The binder covered a largely hydrophobic stretch of beta sheet on a bacterial SgcJ/EcaC family oxidoreductase, along with a glycine-rich loop and several charged residues around the rim.

Target sequence: MKLRRNFAAAIFVILHGTSIGVAAQEFAAEMEAENSRWLAVYNSRDAQAFGPMYTPDAVLVPQGGEPIKGRTAIVQFWFKMLKNEFLKPTLEIVDLHQEGRLAYQTCRWTVLKPREGSSVKHLSGNTLRIFERQRDGRWLIKVQMSNTD

The 93-residue minibinder laid its own strands across this surface.

Starting binder: DKDDDIIEVIVEDKDGKEIKLTVDLNKNFKPEVEGEDEYYFYFVKRKKNGDAKISLIGIKKKDGKIIINFYTITIKNGKVTVKTLTKEFDDED

The predicted pose of the binder on its target:
Amino acid sequence: MKLRRNFAAAIFVILHGTSIGVAAQEFAAEMEAENSRWLAVYNSRDAQAFGPMYTPDAVLVPQGGEPIKGRTAIVQFWFKMLKNEFLKPTLEIVDLHQEGRLAYQTCRWTVLKPREGSSVKHLSGNTLRIFERQRDGRWLIKVQMSNTD
Amino acid sequence: DKDDDIIEVIVEDKDGKEIKLTVDLNKNFKPEVEGEDEYYFYFVKRKKNGDAKISLIGIKKKDGKIIINFYTITIKNGKVTVKTLTKEFDDED
Repeated sequence: MKLRRNFAAAIFVILHGTSIGVAAQEFAAEMEAENSRWLAVYNSRDAQAFGPMYTPDAVLVPQGGEPIKGRTAIVQFWFKMLKNEFLKPTLEIVDLHQEGRLAYQTCRWTVLKPREGSSVKHLSGNTLRIFERQRDGRWLIKVQMSNTD
Repeated sequence: DKDDDIIEVIVEDKDGKEIKLTVDLNKNFKPEVEGEDEYYFYFVKRKKNGDAKISLIGIKKKDGKIIINFYTITIKNGKVTVKTLTKEFDDED
């Protein structure tokens, strides 16, 4: 059995040892704000509004599917996904790490799927997002990979 | 028991280097690490007949660059196929 190393944990320790408590809090707040913006776009049901949240060369990997390459193709993916009757999405950050101008986060996502008879089904899964910091200081999604439980 | 759900996958990076990974078909977000500056994330979608699709992302730092490899691994009727995509960008200090 090979031992696993958590690359993000190593980075977090190094950052922590250089008076990084304030910087780490600011980074976590930035990622929470980014998730809130992403959810607001999802809830707007406007797939075009996803475009600016991704880098032009971003890659989205659906569960067990082929990578979807580029901002334009990703917007088309969201056009299709928004046709689903998934409501009230949530994102809960599980792991959060920054390395220079890259960062990644893992989240638990949830949605509600309406069913006949007024019931709802809770769906959940995981998502990985890798962000690239832009020259203006914004974080844009470079990679997104998701699954369903 | 669980040994039947643990497979070894050999993938090739853009330089032709073979990378051997142990994948647990019942896990997600828990990849094996193959070195100090390399780590992997994977998601598995399984069917009851033993078929599976694995989305695997490998990230490494080398020579001032960050290299992200995307592997789509399909297990169908006991046969494994792998498709790859590689992205690079400069690591900024």

All structures and outcomes were computed rather than measured, with binding changes reflecting how a structure prediction model rated each interface. Every candidate added mutations to the incumbent, the best binder so far, and was compared with it.

## Candidate 1: E32K+T72N

E32K+T72N, in binder strands 3 and 6, was predicted to be harmful. Position 32 lost its faint contact with target R4, plausibly through charge repulsion, while N72 hydrogen bonded to the target's G65 backbone and the binder shifted. The pairing left the responsible mutation unclear.

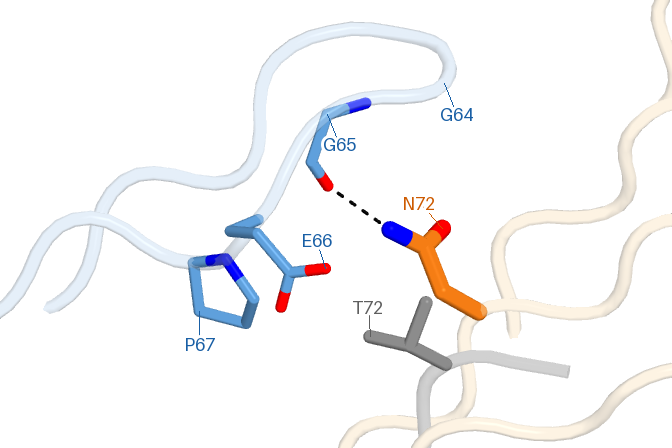
T72N beside target G64 to P67, with the old side chain gray, the new one orange and target residues blue. In every panel, a dashed line is a polar contact in that particular model; the text follows the consensus of the predictions, so the two can differ.

## Candidate 2: I57W+F70I

The prediction for I57W+F70I, in strands 5 and 6, was very harmful. I57 had rested on target M145, and F70 on target V59, V61 and V143, but the variant could not be placed reliably. Tryptophan may have been too bulky, though neither mutation was tested alone.

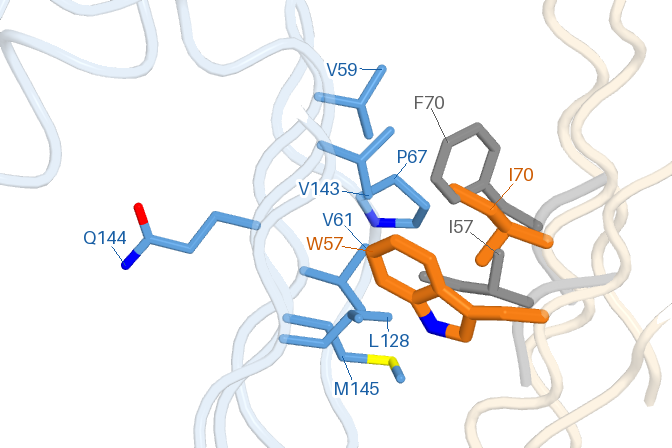
I57W+F70I laid onto the earlier pose, near target V59, V61, V143 and M145.

## Candidate 3: F41L

F41L, in strand 4, was predicted to be harmful. Phenylalanine had spanned target Y104 and L128, whereas leucine reached only L128 in a shifted pose. This suggested that the patch needed the ring's reach as well as its hydrophobicity.

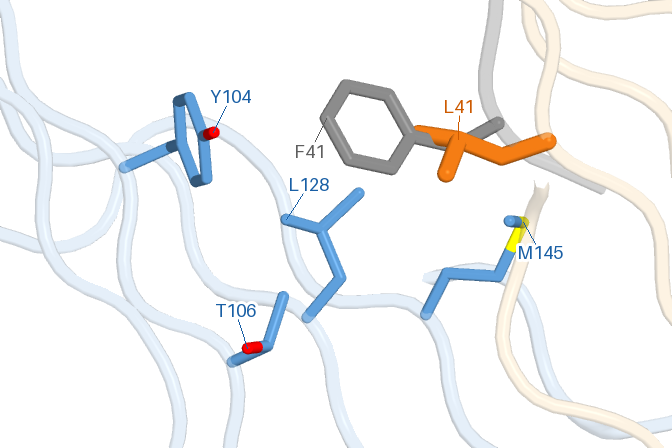
F41L with target Y104, T106, L128 and M145.

## Candidate 4: S55H+T72N

S55H+T72N came out as harmless in the prediction, but without a gain it was not kept. In strand 5, serine had only grazed the target. Histidine lay against target V61, G64 and M145 and hydrogen bonded to the P62 and G64 backbone. The binder shifted, and position 72 remained in faint contact. Opposing effects may have cancelled.

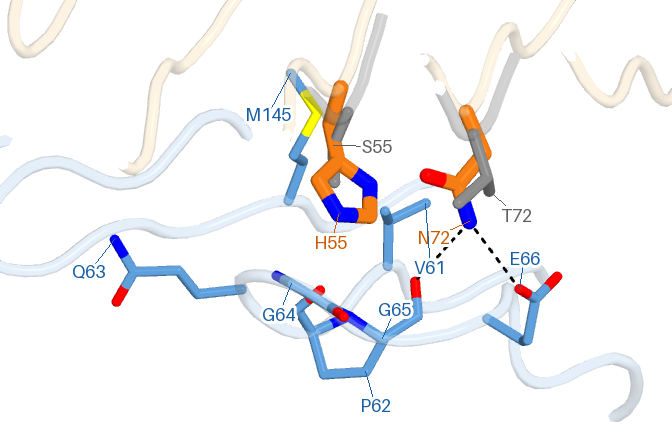
S55H+T72N beside target V61 to E66 and M145.

## Candidate 5: D91E

The loop mutation D91E was predicted to be harmless. Aspartate had no lasting contact, while glutamate hydrogen bonded through its backbone to target R101. Such a bond requires no particular side chain, and the charge was unchanged.

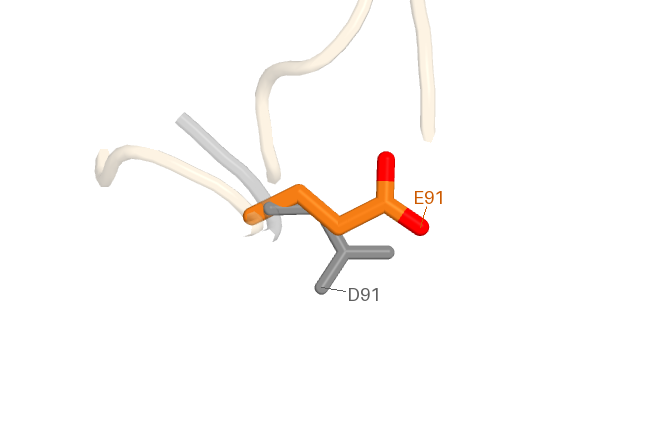
D91E, with the old binder laid onto the new pose and no target residue close enough to draw.

## Candidate 6: I57L

Predicted binding was essentially unchanged by I57L. Leucine kept the strand 5 contact with target M145 and also reached I130 and V143. This hydrophobic patch apparently accepted either isomer.

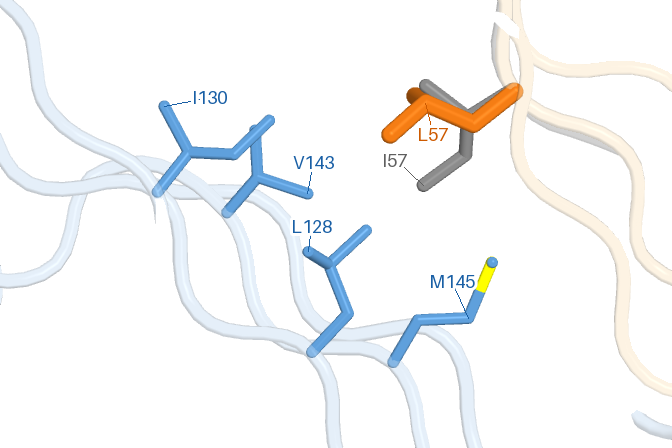
I57L among target L128, I130, V143 and M145.

## Candidate 7: N28K

N28K, in a binder loop, was computed to be harmless. Asparagine had hydrogen bonded to target N147. Lysine did so through its backbone, and also touched target D149 and bonded to that residue's backbone. As the pose shifted, binder K53 replaced K83 as the salt bridge partner of target E66, and binder L85 left target P67, so gains and losses perhaps balanced.

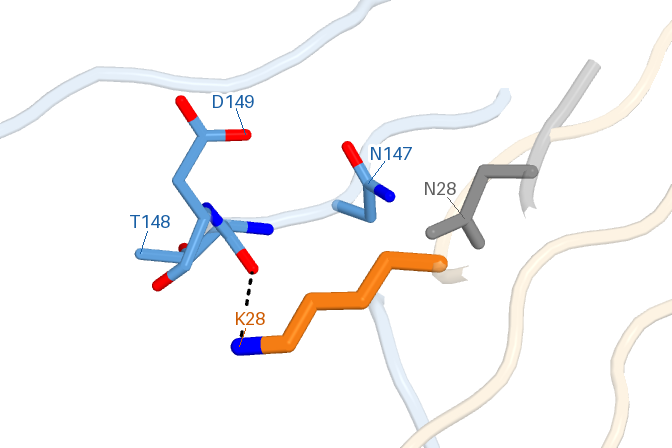
N28K beside target N147, T148 and D149.

## Candidate 8: S55P

S55P was predicted to be neutral. Proline settled against target V61 and M145, which serine had only brushed. The binder moved, however, and its strand 7 lost contacts with target V59, E66 and R101, possibly offsetting the added packing.

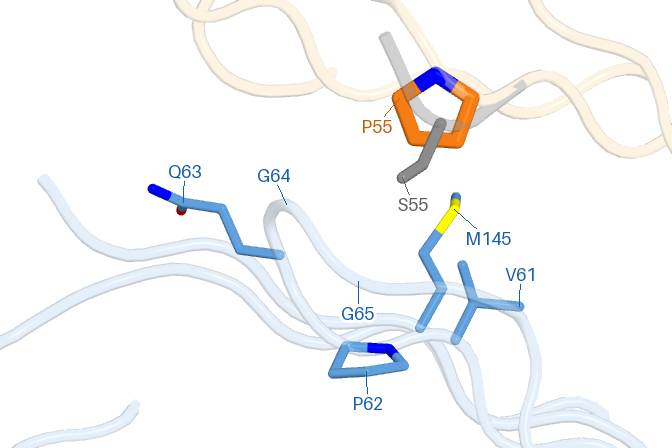
S55P with target V61 to G65 and M145.

## Candidate 9: S55Y

S55Y was predicted to be very harmful. No dependable bound arrangement emerged. The space beside the target's V61 and glycine-rich loop had accommodated serine, histidine and proline, so tyrosine was probably too large.

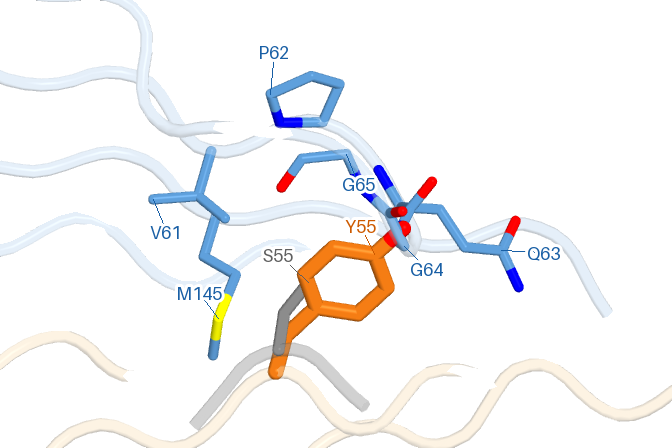
S55Y laid onto the earlier pose, near target V61 to G65 and M145.

## Candidate 10: F41L+K45E

The strand 4 pair F41L+K45E was modelled as harmful. F41 had contacted target Y104 and L128, and K45 target Q63, but the new placement was uncertain. Since F41L was unfavorable alone, the charge reversal could not be judged.

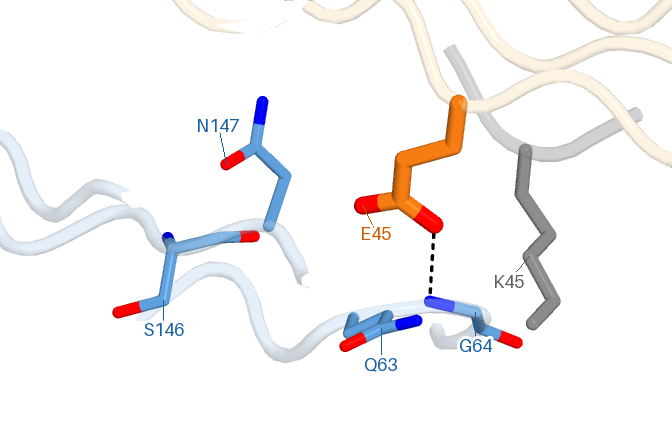
K45E near target Q63, G64, S146 and N147.

## Candidate 11: E32L+F70N

A harmful effect was predicted for E32L+F70N. The complex was too uncertain to yield contacts. E32 had merely skimmed target R4, whereas F70 had covered target V59, V61 and V143. A polar amide facing those valines was therefore the likelier cause, though it was not isolated.

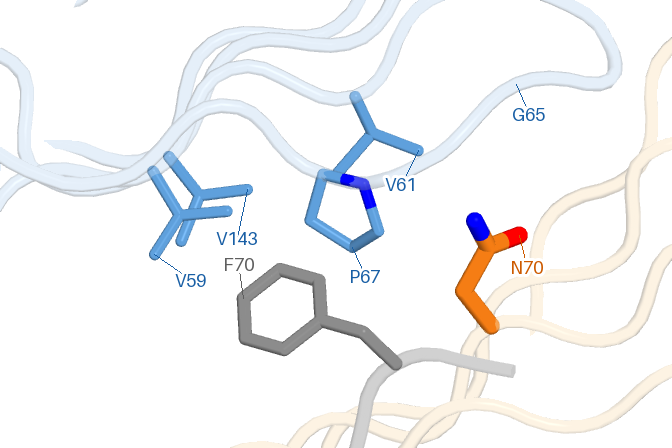
F70N with target V59, V61 and V143.

## Candidate 12: V33M

V33M, in strand 3, was predicted to be harmless. The binder shifted, but neither valine nor methionine held a lasting target contact, consistent with a peripheral position.

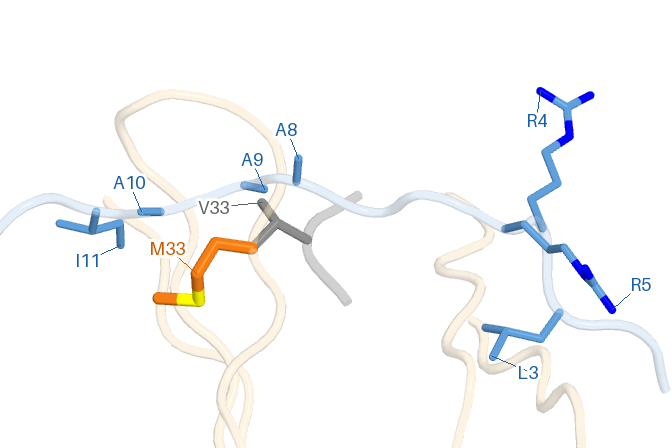
V33M near target L3 to R5 and A8 to I11.

## Candidate 13: N28K+V33Y

N28K+V33Y left predicted binding about level. In a shifted pose, K28 again bonded through its backbone to target N147 and touched D149. Tyrosine reached target R4 and R5, which valine had not, but engaging this terminal segment seemed to offer little.

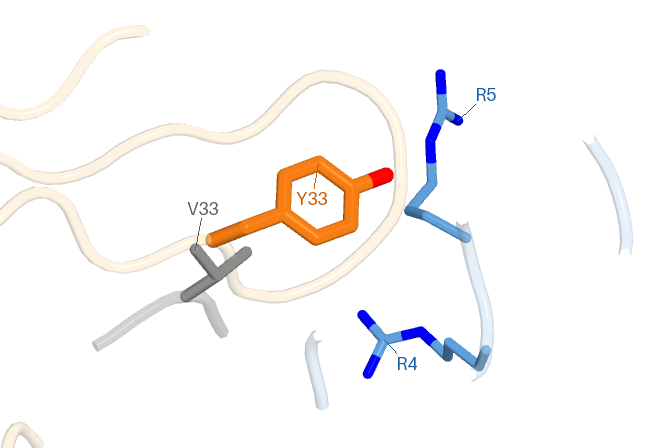
V33Y beside target R4 and R5, with the old binder laid onto the new pose.

## Candidate 14: V33P

The model rated V33P harmless. Proline grazed target R4, where valine had no regular contact, and binder Y39 gained packing against target H97. Proline often disrupts strands because it lacks a backbone NH, but this position seemed tolerant. The starting binder remained the incumbent.

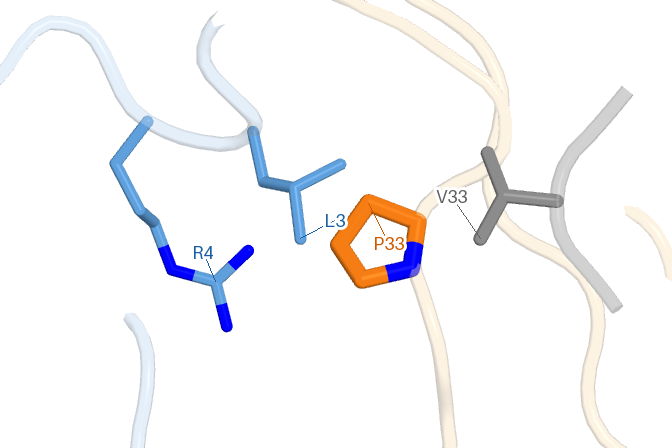
V33P near target L3 and R4, with the old binder laid onto the new pose.

## Candidate 15: P31K

P31K, in strand 3, was predicted to be helpful, and this candidate became the incumbent. Neither proline nor lysine touched the target consistently. The pose shifted, bringing binder Y39 onto target H97, while binder N28 and L85 lost contacts with target N147 and P67, respectively. These contacts did not explain the gain, since V33P had also brought Y39 onto H97.

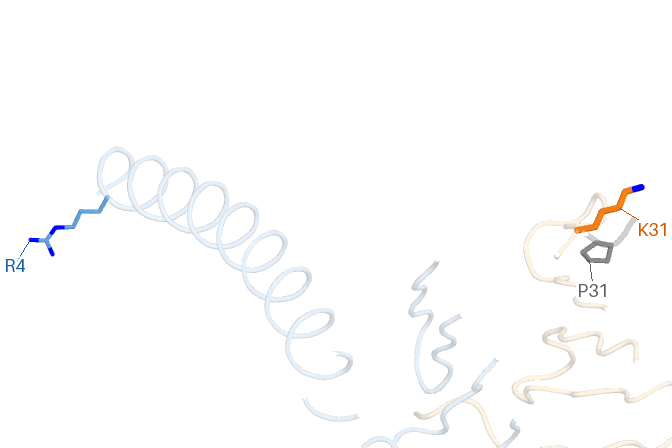
P31K near target R4.

## Candidate 16: T72N

Added alone to the P31K incumbent, T72N was predicted to be very harmful. Threonine had brushed target P67, while asparagine hydrogen bonded to the target's G65 backbone. Binder F43 gained target T127, and binder K45 lost target G64. Losing a strand-favoring threonine might have mattered, but any such cost depended on context, because S55H+T72N had been tolerated.

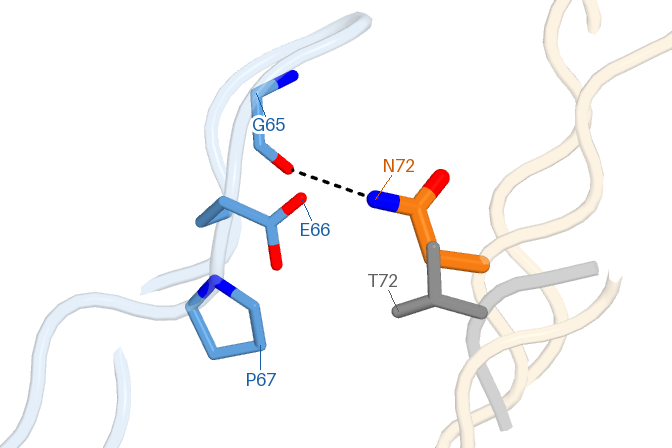
T72N beside target G65, E66 and P67.

## Candidate 17: K61L

For K61L, in strand 5, the predicted effect was harmful. Leucine still touched target E99 but could not form lysine's salt bridge, a plausible cause. Binder Y39 and K45 also lost target H97 and G64, respectively, although binder K31 gained a hydrogen bond to target Y104.

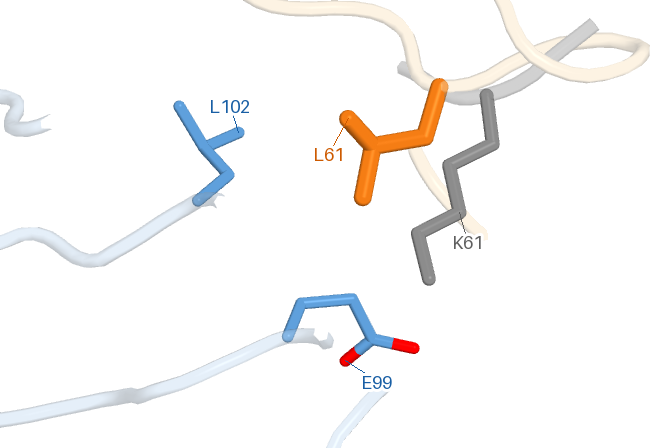
K61L with target E99 and L102.

## Candidate 18: S55N+F70I

S55N+F70I was predicted to be helpful and was carried forward with P31K. Where serine had hardly reached, N55 pressed against target V61 and hydrogen bonded to the G64 and G65 backbone. I70 kept target V59 and V143 but gave up V61. The two may have shared that space better, though neither could be credited alone.

Elsewhere, binder K31 bonded to target Y104, binder K87 bonded to the target's D57 backbone, and binder L85 regained target P67. Binder K45 and K61 lost packing against target Q63 and E99, respectively.

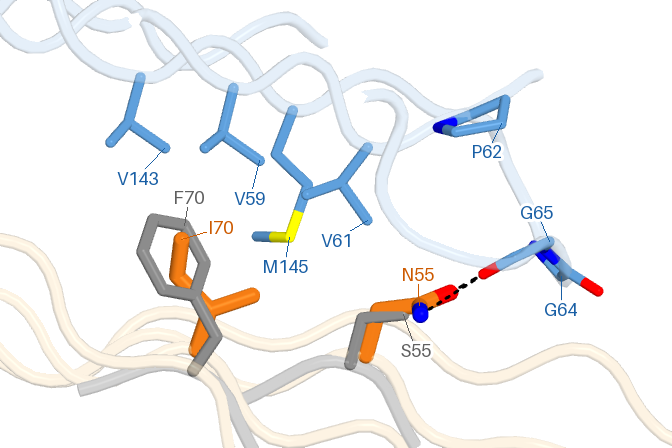
S55N+F70I among target V59, V61, G64, G65 and V143.

## The resulting design

The best design was P31K+S55N+F70I, predicted to bind far better than the start, with a confidently modelled interface.

Final binder: DKDDDIIEVIVEDKDGKEIKLTVDLNKNFKKEVEGEDEYYFYFVKRKKNGDAKINLIGIKKKDGKIIINIYTITIKNGKVTVKTLTKEFDDED

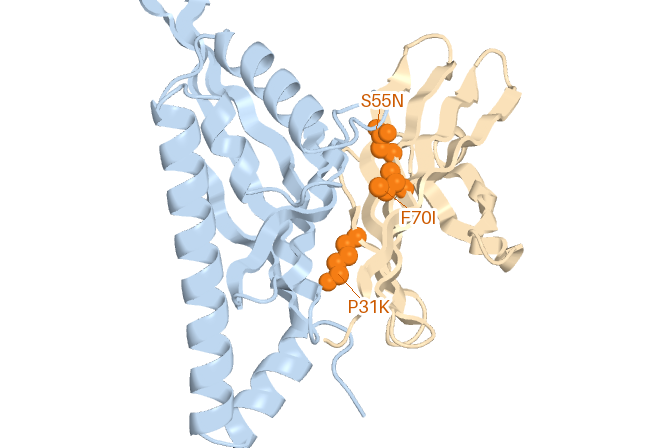
The whole final complex, with the target pale blue, the binder pale orange and the P31K+S55N+F70I side chains as orange spheres.

## What this target wants

The predictions favored a broad hydrophobic face. Binder aromatics F29, Y39, F41 and F43 covered the target sheet around Y104, L128 and M145. Binder isoleucines 57, 59, 66, 68 and 70 covered target V59, L102, I130, V143 and M145, and leucine had served equally well at 57.

Around this core, the predictions favored polar partners. Asparagine at binder position 55, paired with isoleucine at 70, met the backbone of the target's glycine-rich loop. Lysine was preferred to proline at binder position 31 and eventually formed a salt bridge with target D95. Binder K53 and K83 paired with target E66, binder K87 with target D57, and binder D93 with target R101. Binder positions 28, 33 and 91 tolerated every substitution tried.

The predictions argued against shrinking binder F41 to leucine, placing tyrosine at 55, replacing the lysine at 61 with leucine, or introducing asparagine alone at 72. Tryptophan at 57 and asparagine at 70 also looked unfavorable, although each was seen only alongside another mutation.